Client: I have an antibody Fv, a VH and a VL, meant to bind a UspA domain-containing protein from the TACK group of archaea. The target sequence, which may be one domain of the protein, is: MIFVPFAVDKLHKILVPIDGSKKSFEALDRALTLAGFTHGEVTCLNVIPHVIKEGGPRTKAIDEQIAYESDIVLKKASKHAGNKNVQFKTKIIRGSPSHEIIKLSQSGKFDDIVMSTTGSGSATGEMLGSVSNYVLHKSKIPVYLIK
The starting design is: VH: EVQLQESGPSLVKPSQTLSLTCSVTGDSIYNNSWSWIRKFPGNKLEYMGYIDNDGNTFYHPSLKSRISITRDTSKNQYYLQLNSVTTEDTATYYCASLNMDVWGAGTTVTVSS VL: DIVLTQSPATLSVTPGDSVSLSCRASQSVDEDLHWYQQKSHESPRLLIKYANKLQSGIPSRFSGSGSGTDFTLSINSVETEDFGMYFCQQDHGLVDTFGGGTKLEIK

Co-folded model of the target and the binder:
């Protein structure tokens, strides 16, 4: 009854949504520190919008720019992880941030979500952004909000 | 303390493939992202690309058709391949961490017939 | 590509002098500008990250300033071990670029 093999030997898995904002990287740094103590793994998630629909060269150019900006965000995330000696992964998902964060947290069997209270649109004095509010409401696992 | 050391040929003929090895000690290669940089005669530095913790790569657009960066975690090494070299690829090649806070000693490669 | 232009190309000084090295970017890189020293027969050494963050083990006579497009590396009271090449580097986007370097040499 003391023995709970999947709970004792389980790799600590932390999901960190990131949108390129300073606050999202601060949340990443906190998660990396926590994973350092637990010998866990951090997955850094960037959610980008769907391609609107197949169109000519202009739609393709917009999609390429979105991918380029996501690559910049994930390169910066890898730099944050590079001096922490922590297992680290990056992931890009096309969709709505609110829904994709919850979906991945469940399908990836994460233990915790660490995220900022606001996204790239930094409203001073705001309690929660729409993404973090939705995630807090819907998550089945602990959510650590970094102010 | 993390240390990096480049190894490979000092002379390569035009049209051949340049292959270099970076040996990493003091940390597991899996725990970081790793870069290749080169310095041309005349002190011009060029960032060539990197391989991340997951094995994904980014390459400088001007090199993308010719470059490959790979790794072998069992040997704690990562590699540079540069295909179809010309005399303009003559440079000192460095391996470095992605943050460029740790650098190898560098290896000079001359491309000449 | 973001072009970094360093000036002067060569700076001849006597130990004890204070100097400033300039790096200008072709477009804003915010604070994503870093400084390296490379002495003869050595690999580059990181001095300053993010325009003004002095790295561990680097003497306090080194400092950095600037943002956007104009950046300065300052050395207060140059010492004999400071002679060598100095490079700026930006990582604002995916394609990192370096300046052409400033050679600091004894007068």
């Amino acid at each position: 009854m003391i023995f709970v093999p999947f709970a004792v030997d389980k790799l600590h898995k932390i999901l960190v949504p990131i949108d390129g904002s300073k606050k999202s990287f601060e949340a990443l740094d906190r998660a990396l520190t926590l994973a350092g103590f637990t010998h866990g793994e951090v997955t850094c998630l960037n959610v980008i919008p769907h391609v609107i629909k197949e169109g000519g060269p202009r739609t393709k150019a917009i999609d390429e720019q979105i991918a380029y900006e996501s690559d910049i965000v994930l390169k910066k995330a890898s730099k944050h992880a590079g001096n922490k000696n922590v297992q680290f992964k990056t992931k890009i998902i096309r969709g709505s941030p609110s829904h994709e964060i919850i979906k991945l947290s469940q399908s990836g069997k994460f233990d915790d979500i660490v995220m900022s209270t606001t996204g790239s649109g930094s409203a001073t004095g705001e309690m929660l952004g729409s993404v973090s509010n939705y995630v807090l409401h819907k998550s089945k696992i602990p959510v650590y909000l970094i102010k | 303390e993390v240390q990096l050391q480049e190894s490979g040929p000092s002379l390569v003929k035009p049209s051949q493939t340049l292959s270099l090895t970076c040996s990493v000690t003091g940390d597991s290669i899996y725990n970081n992202s790793w870069s290749w940089i080169r310095k041309f005669p005349g002190n011009k530095l060029e960032y060539m690309g990197y391989i991340d913790n997951d094995g994904n790569t980014f390459y400088h657009p001007s090199l993308k058709s010719r470059i490959s960066i790979t790794r072998d975690t069992s040997k704690n090494q990562y590699y540079l391949q540069l295909n179809s070299v010309t005399t303009e690829d003559t440079a000192t090649y460095y391996c470095a961490s992605l943050n460029m806070d740790v650098w190898g000693a560098g290896t000079t490669v001359t491309v000449s017939s | 590509d973001i072009v970094l232009t360093q000036s002067p190309a060569t700076l001849s000084v006597t130990p004890g002098d204070s100097v400033s090295l300039s790096c200008r970017a072709s477009q804003s890189v915010d604070e994503d500008l870093h400084w390296y020293q490379q002495k003869s027969h050595e690999s580059p050494r990181l001095l300053i990250k993010y325009a003004n963050k002095l790295q561990s083990g680097i003497p306090s006579r080194f400092s950095g300033s600037g943002s956007g497009t104009d950046f300065t590396l300052s050395i207060n009271s140059v010492e004999t071990e400071d002679f060598g090449m100095y490079f700026c580097q930006q990582d604002h986007g995916l394609v990192d670029t370096f300046g052409g370097g400033t050679k600091l040499e004894i007068k």
How does it sit on the target?

Consultant: No binding measurements stand behind anything I say here; the structures and the outcomes alike are computed. Numbering is sequential along each chain, not an antibody scheme. In the modelled pose, both chains meet a surface rich in lysine. The light chain's CDR-L3 lies on a target helix: L:Leu94 packs against target Tyr68, Asp71, Ile72 and Lys75, and its backbone hydrogen-bonds to Lys75. L:Asp91 forms a salt bridge with target Lys79, and L:Asp96 forms one with target Lys75. From the heavy chain, H:Leu98 and H:Asn99 in CDR-H3 reach target Lys79, H:Leu98 also touches target Ser78, and H:Tyr50 packs on target Lys75. CDR-H1 and CDR-H2 cover the neighbouring loop and strand, from target Gly82 to Thr90. This design is the first template, and a replacement is carried forward only if it is predicted to do better.

Client: Start with phenylalanine in place of L:His92. That histidine is in CDR-L3 and only grazes target Ile72 and Lys76. Is the replacement predicted to strengthen binding?

Consultant: No, predicted binding stays about the same, so the template stands. Phe92 makes the same faint contacts. Elsewhere, L:Asp32 and L:Asp96 gain salt bridges with target Lys76 and Lys79, while H:Asn31 and H:Asn32 lose their contacts with target Asn85 and Gly82. A side chain at the edge of the interface probably has little to offer either way.

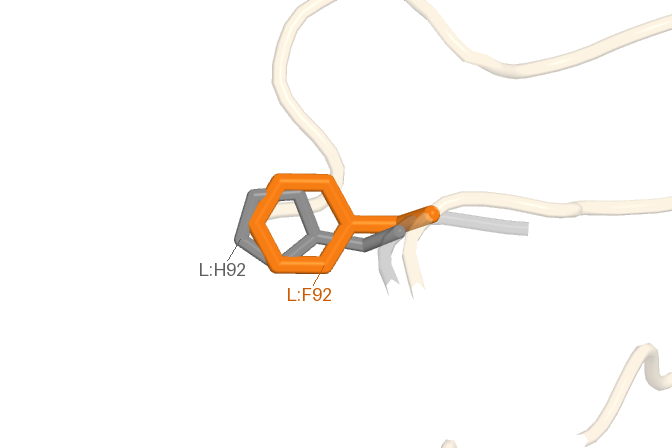
Phenylalanine (orange) in place of L:His92 (gray), with no target residue, which would be blue, close enough to be drawn. In every panel, a dashed line is a polar contact in that particular model; the description keeps to bonds found in a majority of the models.

Client: Next, threonine in place of H:Tyr30. The tyrosine is in CDR-H1, with slight contact to target Gln87. Characterise the predicted binding outcome.

Consultant: Unchanged binding, by the prediction, and the template stays. Thr30 has no steady contact with the target. The tyrosine had little contact to lose, which likely explains the result.

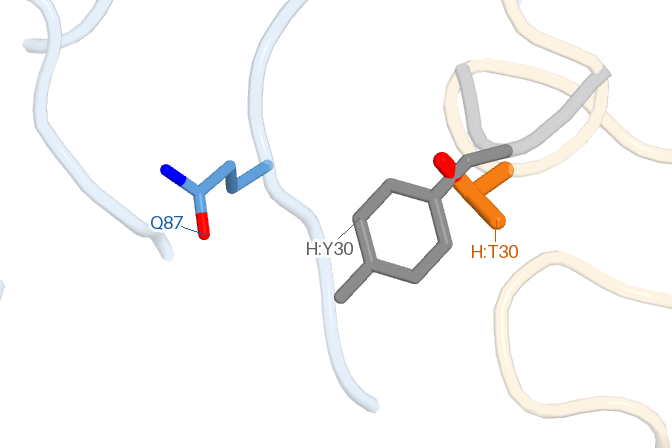
Threonine in place of H:Tyr30, with target Gln87.

Client: Now serine in place of L:Asp91, the CDR-L3 residue that packs on target Lys79 and forms a salt bridge with it. Is this variant worth synthesizing if my goal is a stronger predicted affinity?

Consultant: No, it is predicted to bind worse, and the expected drop is large. The model no longer settles on a reliable placement, so contacts for Ser91 can't be read. Serine is polar but uncharged, so the likely cost is the lost charge pairing with target Lys79. The template is kept.

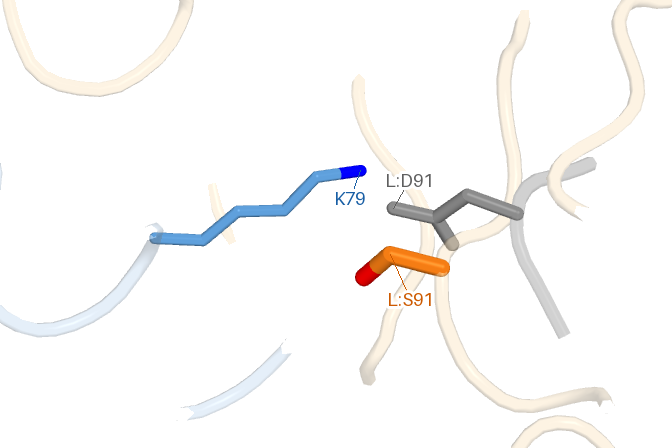
Serine in place of L:Asp91, with target Lys79.

Client: At the other acidic position in CDR-L3, consider tyrosine in place of L:Asp96, which forms a salt bridge with target Lys75. How does the variant stack up against the template on predicted binding?

Consultant: Far behind it. Again the modelled complex is too uncertain to say what the new residue touches. Tyrosine carries no negative charge to answer the lysine, which is the probable reason. The template is unchanged.

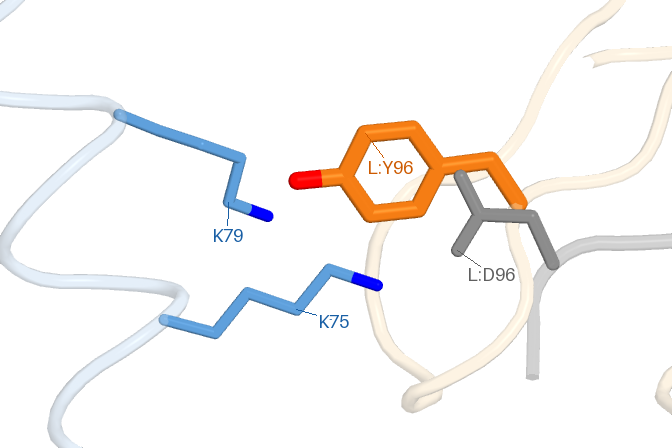
Tyrosine in place of L:Asp96, with target Lys75 and Lys79.

Client: What about asparagine in place of L:Asp32? This aspartate is in CDR-L1 and comes only marginally near target Lys76. Is the replacement predicted to strengthen binding?

Consultant: No, binding is expected to stay about the same, so the template holds. Asn32 keeps the same marginal contact. On the heavy chain, H:Asn31 now packs on target Asn85 and H:Asn99 hydrogen-bonds to target Asn83, while H:Asn32 loses its hydrogen bond to the backbone of target Gly82. The aspartate had no salt bridge in the template, so removing its charge probably gives up little.

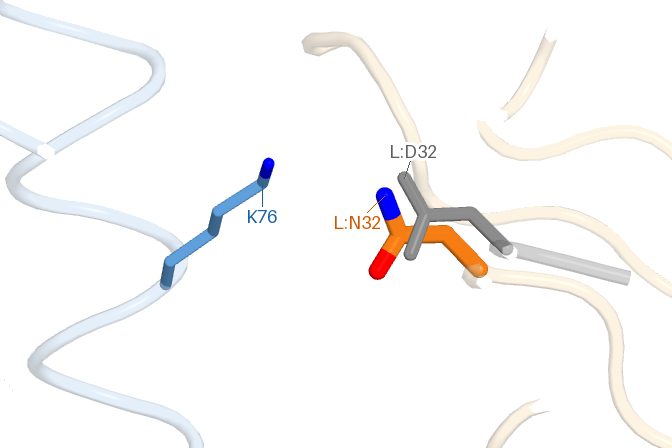
Asparagine in place of L:Asp32, with target Lys76.

Client: Take the reverse kind of change in CDR-H1: aspartate in place of H:Asn31, which hydrogen-bonds to target Asn85. Characterise the predicted binding outcome.

Consultant: Unchanged binding, as modelled, and the template remains. Asp31 only brushes target Asn85, without the hydrogen bond, and H:Asn32 loses its contacts with target Gly82. The contacts alone would suggest a loss, so they don't explain why the prediction holds level.

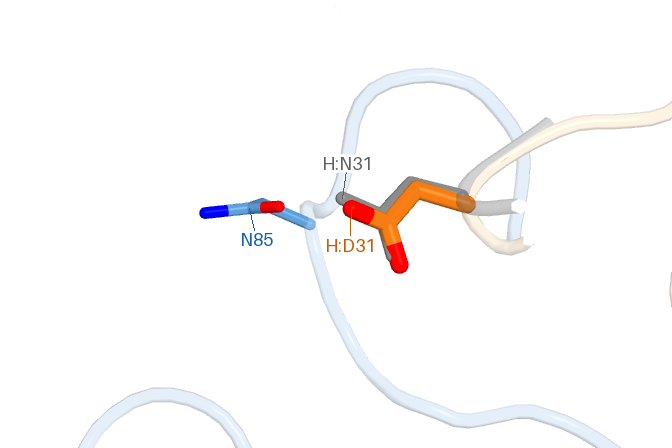
Aspartate in place of H:Asn31, with target Asn85.

Client: Now phenylalanine in place of L:Leu94. The leucine packs on target Tyr68, Asp71, Ile72 and Lys75, with a backbone hydrogen bond to Lys75. Is this variant worth synthesizing if I want a stronger predicted affinity?

Consultant: No, it is predicted to bind worse, so the template stays. Phe94 packs only on target Ile72, and the backbone hydrogen bond is gone. H:Asn53 also loses its packing on target Phe88. There are gains at H:Asn31, H:Asn99 and L:Asp96, including a salt bridge from the last to target Lys79, but they don't appear to compensate. The larger, flat ring seems to suit this spot less well than leucine.

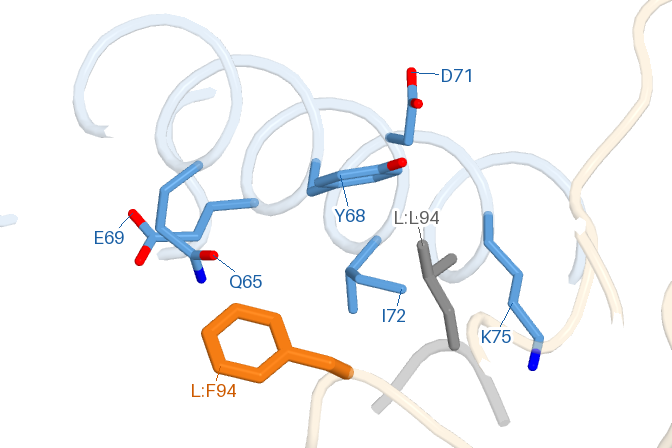
Phenylalanine in place of L:Leu94, with target Gln65, Tyr68, Glu69, Asp71, Ile72 and Lys75.

Client: Back to L:His92, with its faint contact to target Ile72 and Lys76, this time with tyrosine in its place. How does the variant stack up against the template on predicted binding?

Consultant: Roughly level, so nothing is carried forward. Tyr92 touches the same two residues just as lightly, though L:Asp32 gains a salt bridge with target Lys76. As with phenylalanine here, a peripheral position probably has little influence.

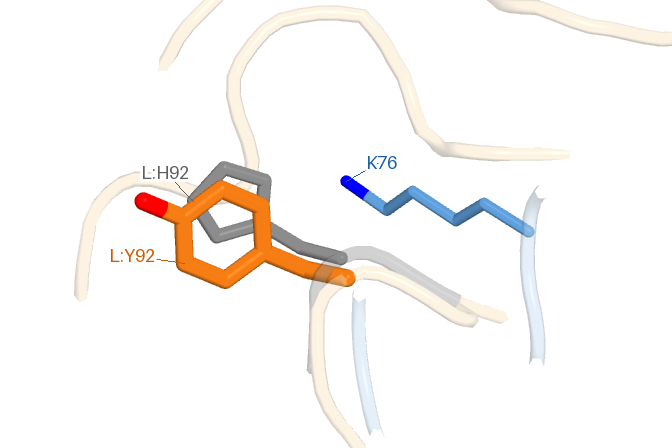
Tyrosine in place of L:His92, with target Lys76.

Client: Then glycine in place of L:Leu94, the residue lying along target Tyr68, Asp71, Ile72 and Lys75. Is the replacement predicted to strengthen binding?

Consultant: No, binding is predicted to get much weaker, and the template stays. No dependable pose emerges, so there are no new contacts to describe. Glycine has no side chain to fill the space, and losing leucine's nonpolar bulk is the likely cause.

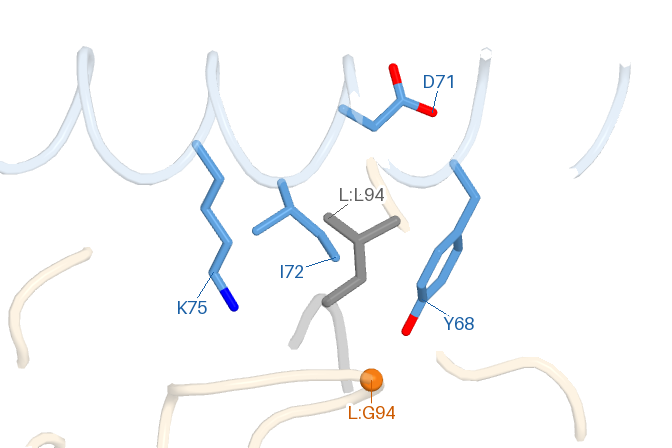
Glycine in place of L:Leu94, laid onto the earlier design's pose, with target Tyr68, Asp71, Ile72 and Lys75.

Client: Turn to CDR-H2, with phenylalanine in place of H:Asn53, which packs on target Phe88 in a strand. Characterise the predicted binding outcome.

Consultant: Improved binding, by the prediction, and this variant becomes the template. Phe53 packs on target Ser78, Ala81 and Phe88. H:Asn32 now hydrogen-bonds to target Asn83 and H:Leu98 also packs on target Lys75, while hydrogen bonds from H:Asn31, H:Asn32 and H:Asn99 to target Asn85, Gly82 and Lys79 disappear. A nonpolar aromatic side chain probably suits target Phe88 and Ala81 better than polar asparagine does.

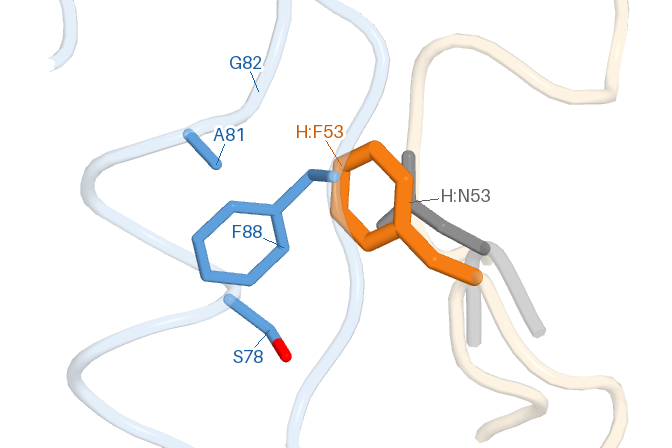
Phenylalanine in place of H:Asn53, with target Ser78, Ala81, Gly82 and Phe88.

Client: On that new template, try arginine in place of H:Asn32, which packs on target Gly82 and hydrogen-bonds to target Asn83. Is this variant worth synthesizing if a stronger predicted affinity is the aim?

Consultant: No, it is expected to bind less well than the template, so the Phe53 design stays. Arg32 packs on target Gly82 and Asn83 and hydrogen-bonds to the backbone of Gly82, but the bond to Asn83 is lost. H:Asn99 regains its bond to the backbone of target Lys79, while H:Leu98 loses its packing on target Lys75. The contacts don't settle the cause; one possibility is that a large positive charge is unwelcome near so many lysines.

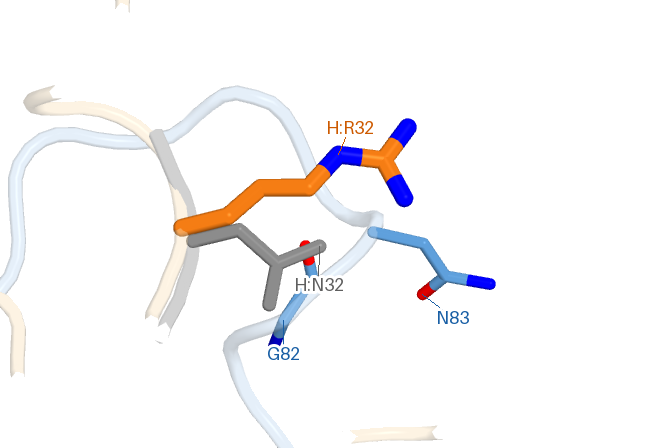
Arginine in place of H:Asn32, with target Gly82 and Asn83.

Client: In CDR-H3, consider glutamate in place of H:Leu98, which packs on target Lys75, Ser78 and Lys79. How does the variant stack up against the template on predicted binding?

Consultant: Behind it, so the template is kept. Glu98 does form a salt bridge with target Lys79, but it packs on that residue alone. H:Asn99 and L:Asp32 also gain polar contacts, with target Lys79 and Lys76. The added charge apparently doesn't repay the lost nonpolar packing.

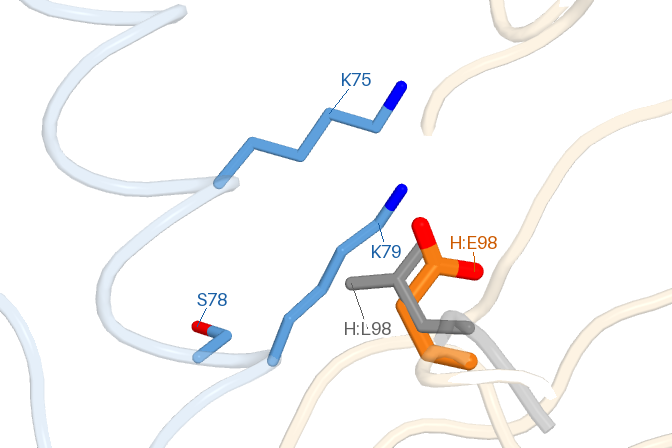
Glutamate in place of H:Leu98, with target Lys75, Ser78 and Lys79.

Client: Beside Phe53, what about glutamate in place of H:Asp54? The aspartate packs on target Lys89 and hydrogen-bonds to target Thr90, at its backbone and its side chain. Is the replacement predicted to strengthen binding?

Consultant: Yes, it is predicted to strengthen binding, and the variant, carrying both Phe53 and Glu54, becomes the template. Glu54 keeps every contact the aspartate had. The negative charge is retained on a slightly longer side chain, but the contacts don't show where the gain comes from.

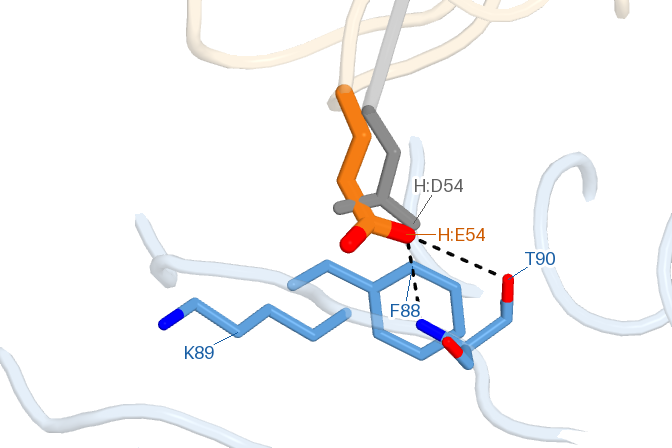
Glutamate in place of H:Asp54, with target Phe88, Lys89 and Thr90.

Client: With that template, return to L:Asp91 and its salt bridge with target Lys79, now with tyrosine in its place. Characterise the predicted binding outcome.

Consultant: Impaired binding, by a wide predicted margin, so the template stays. Tyr91 packs on target Lys76 and Lys79, and new polar contacts appear from H:Leu98, L:Asp32 and L:Gly93. Against that, the salt bridge is gone, as are H:Asn31's backbone hydrogen bond with target Asn83 and H:Leu98's packing on target Lys75. Serine also fared badly here, so the missing negative charge is the likeliest common cause.

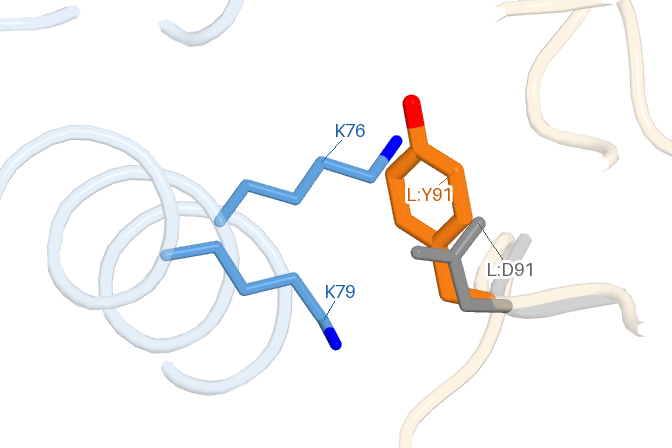
Tyrosine in place of L:Asp91, with target Lys76 and Lys79.

Client: Next door is L:Gly93, which has only glancing contact with target Tyr68, Ile72 and Lys75. Is a variant with threonine in place of L:Gly93 worth synthesizing to raise the predicted affinity?

Consultant: Probably not; predicted binding looks unchanged, and the template stands. Thr93 has the same glancing contacts, so the small added side chain seems to find nothing useful to hold.

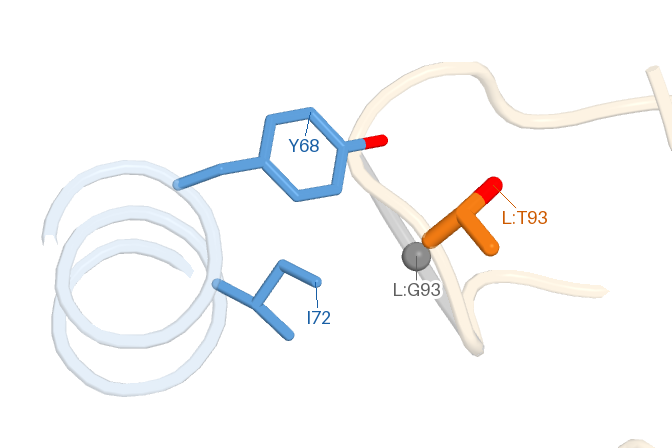
Threonine in place of L:Gly93, with target Tyr68 and Ile72.

Client: Try threonine in place of H:Tyr30 again, now on this template, where the tyrosine has no lasting contact with the target. How does it stack up on predicted binding?

Consultant: Roughly level, so the template stays as it is. Thr30 makes no lasting contact either. L:Asp91 adds packing on target Lys79 and H:Leu98 loses its packing on target Ser78. A side chain clear of the target probably matters little, as on the first template.

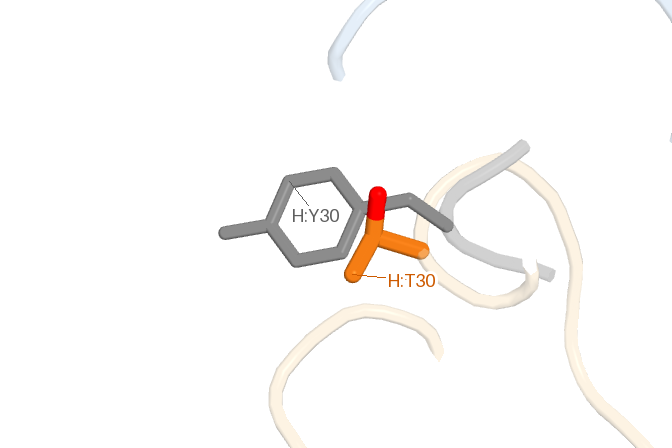
Threonine in place of H:Tyr30 on the later template, with no target residue close enough to be drawn.

Client: Which design comes out best overall?

Consultant: The one with phenylalanine in place of H:Asn53 and glutamate in place of H:Asp54. It is predicted to bind far better than the starting design, though whether it binds at all is unknown.
Its sequence is: VH: EVQLQESGPSLVKPSQTLSLTCSVTGDSIYNNSWSWIRKFPGNKLEYMGYIDFEGNTFYHPSLKSRISITRDTSKNQYYLQLNSVTTEDTATYYCASLNMDVWGAGTTVTVSS VL: DIVLTQSPATLSVTPGDSVSLSCRASQSVDEDLHWYQQKSHESPRLLIKYANKLQSGIPSRFSGSGSGTDFTLSINSVETEDFGMYFCQQDHGLVDTFGGGTKLEIK

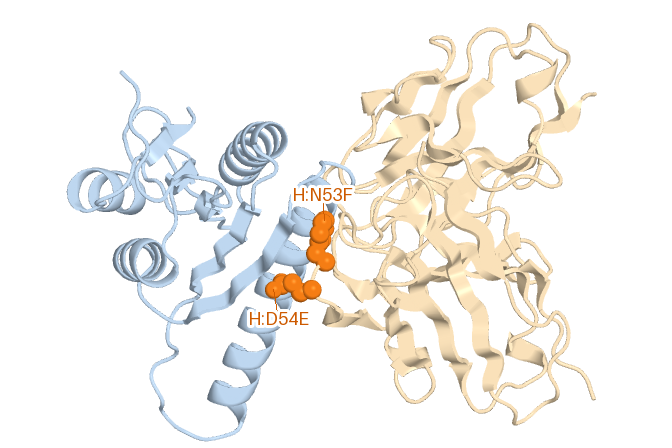
The whole final complex, target pale blue and binder pale orange, with the side chains that differ from the start as orange spheres.

Client: So what does this target want from a binder?

Consultant: The predictions favor acids facing the helix lysines. L:Asp91 opposite target Lys79 is the best supported, since both serine and tyrosine are predicted to cost a great deal there. L:Asp96 opposite target Lys75 looks similar, though only tyrosine was tried.

Between those acids, the predictions favor a mid-sized nonpolar side chain at L:94: leucine does better than phenylalanine, and much better than glycine. H:98 also favors leucine, and glutamate falls short there even with a salt bridge. So charge helps at particular positions and does not replace nonpolar packing everywhere.

At H:53, an aromatic side chain is favored against target Ser78, Ala81 and Phe88. At H:54, an acid beside target Lys89 and Thr90 is retained in both versions, with glutamate preferred to aspartate for reasons the contacts leave open. At H:32, asparagine is preferred to arginine.

H:30, H:31, L:32, L:92 and L:93 look tolerant of the replacements tried, so they are weaker places to seek gains. H:Tyr50 and H:Asn99 were never varied, so their importance remains open. What the predictions advise against is removing the acids at L:91 or L:96, emptying or overfilling L:94, and trading the leucine at H:98 for charge.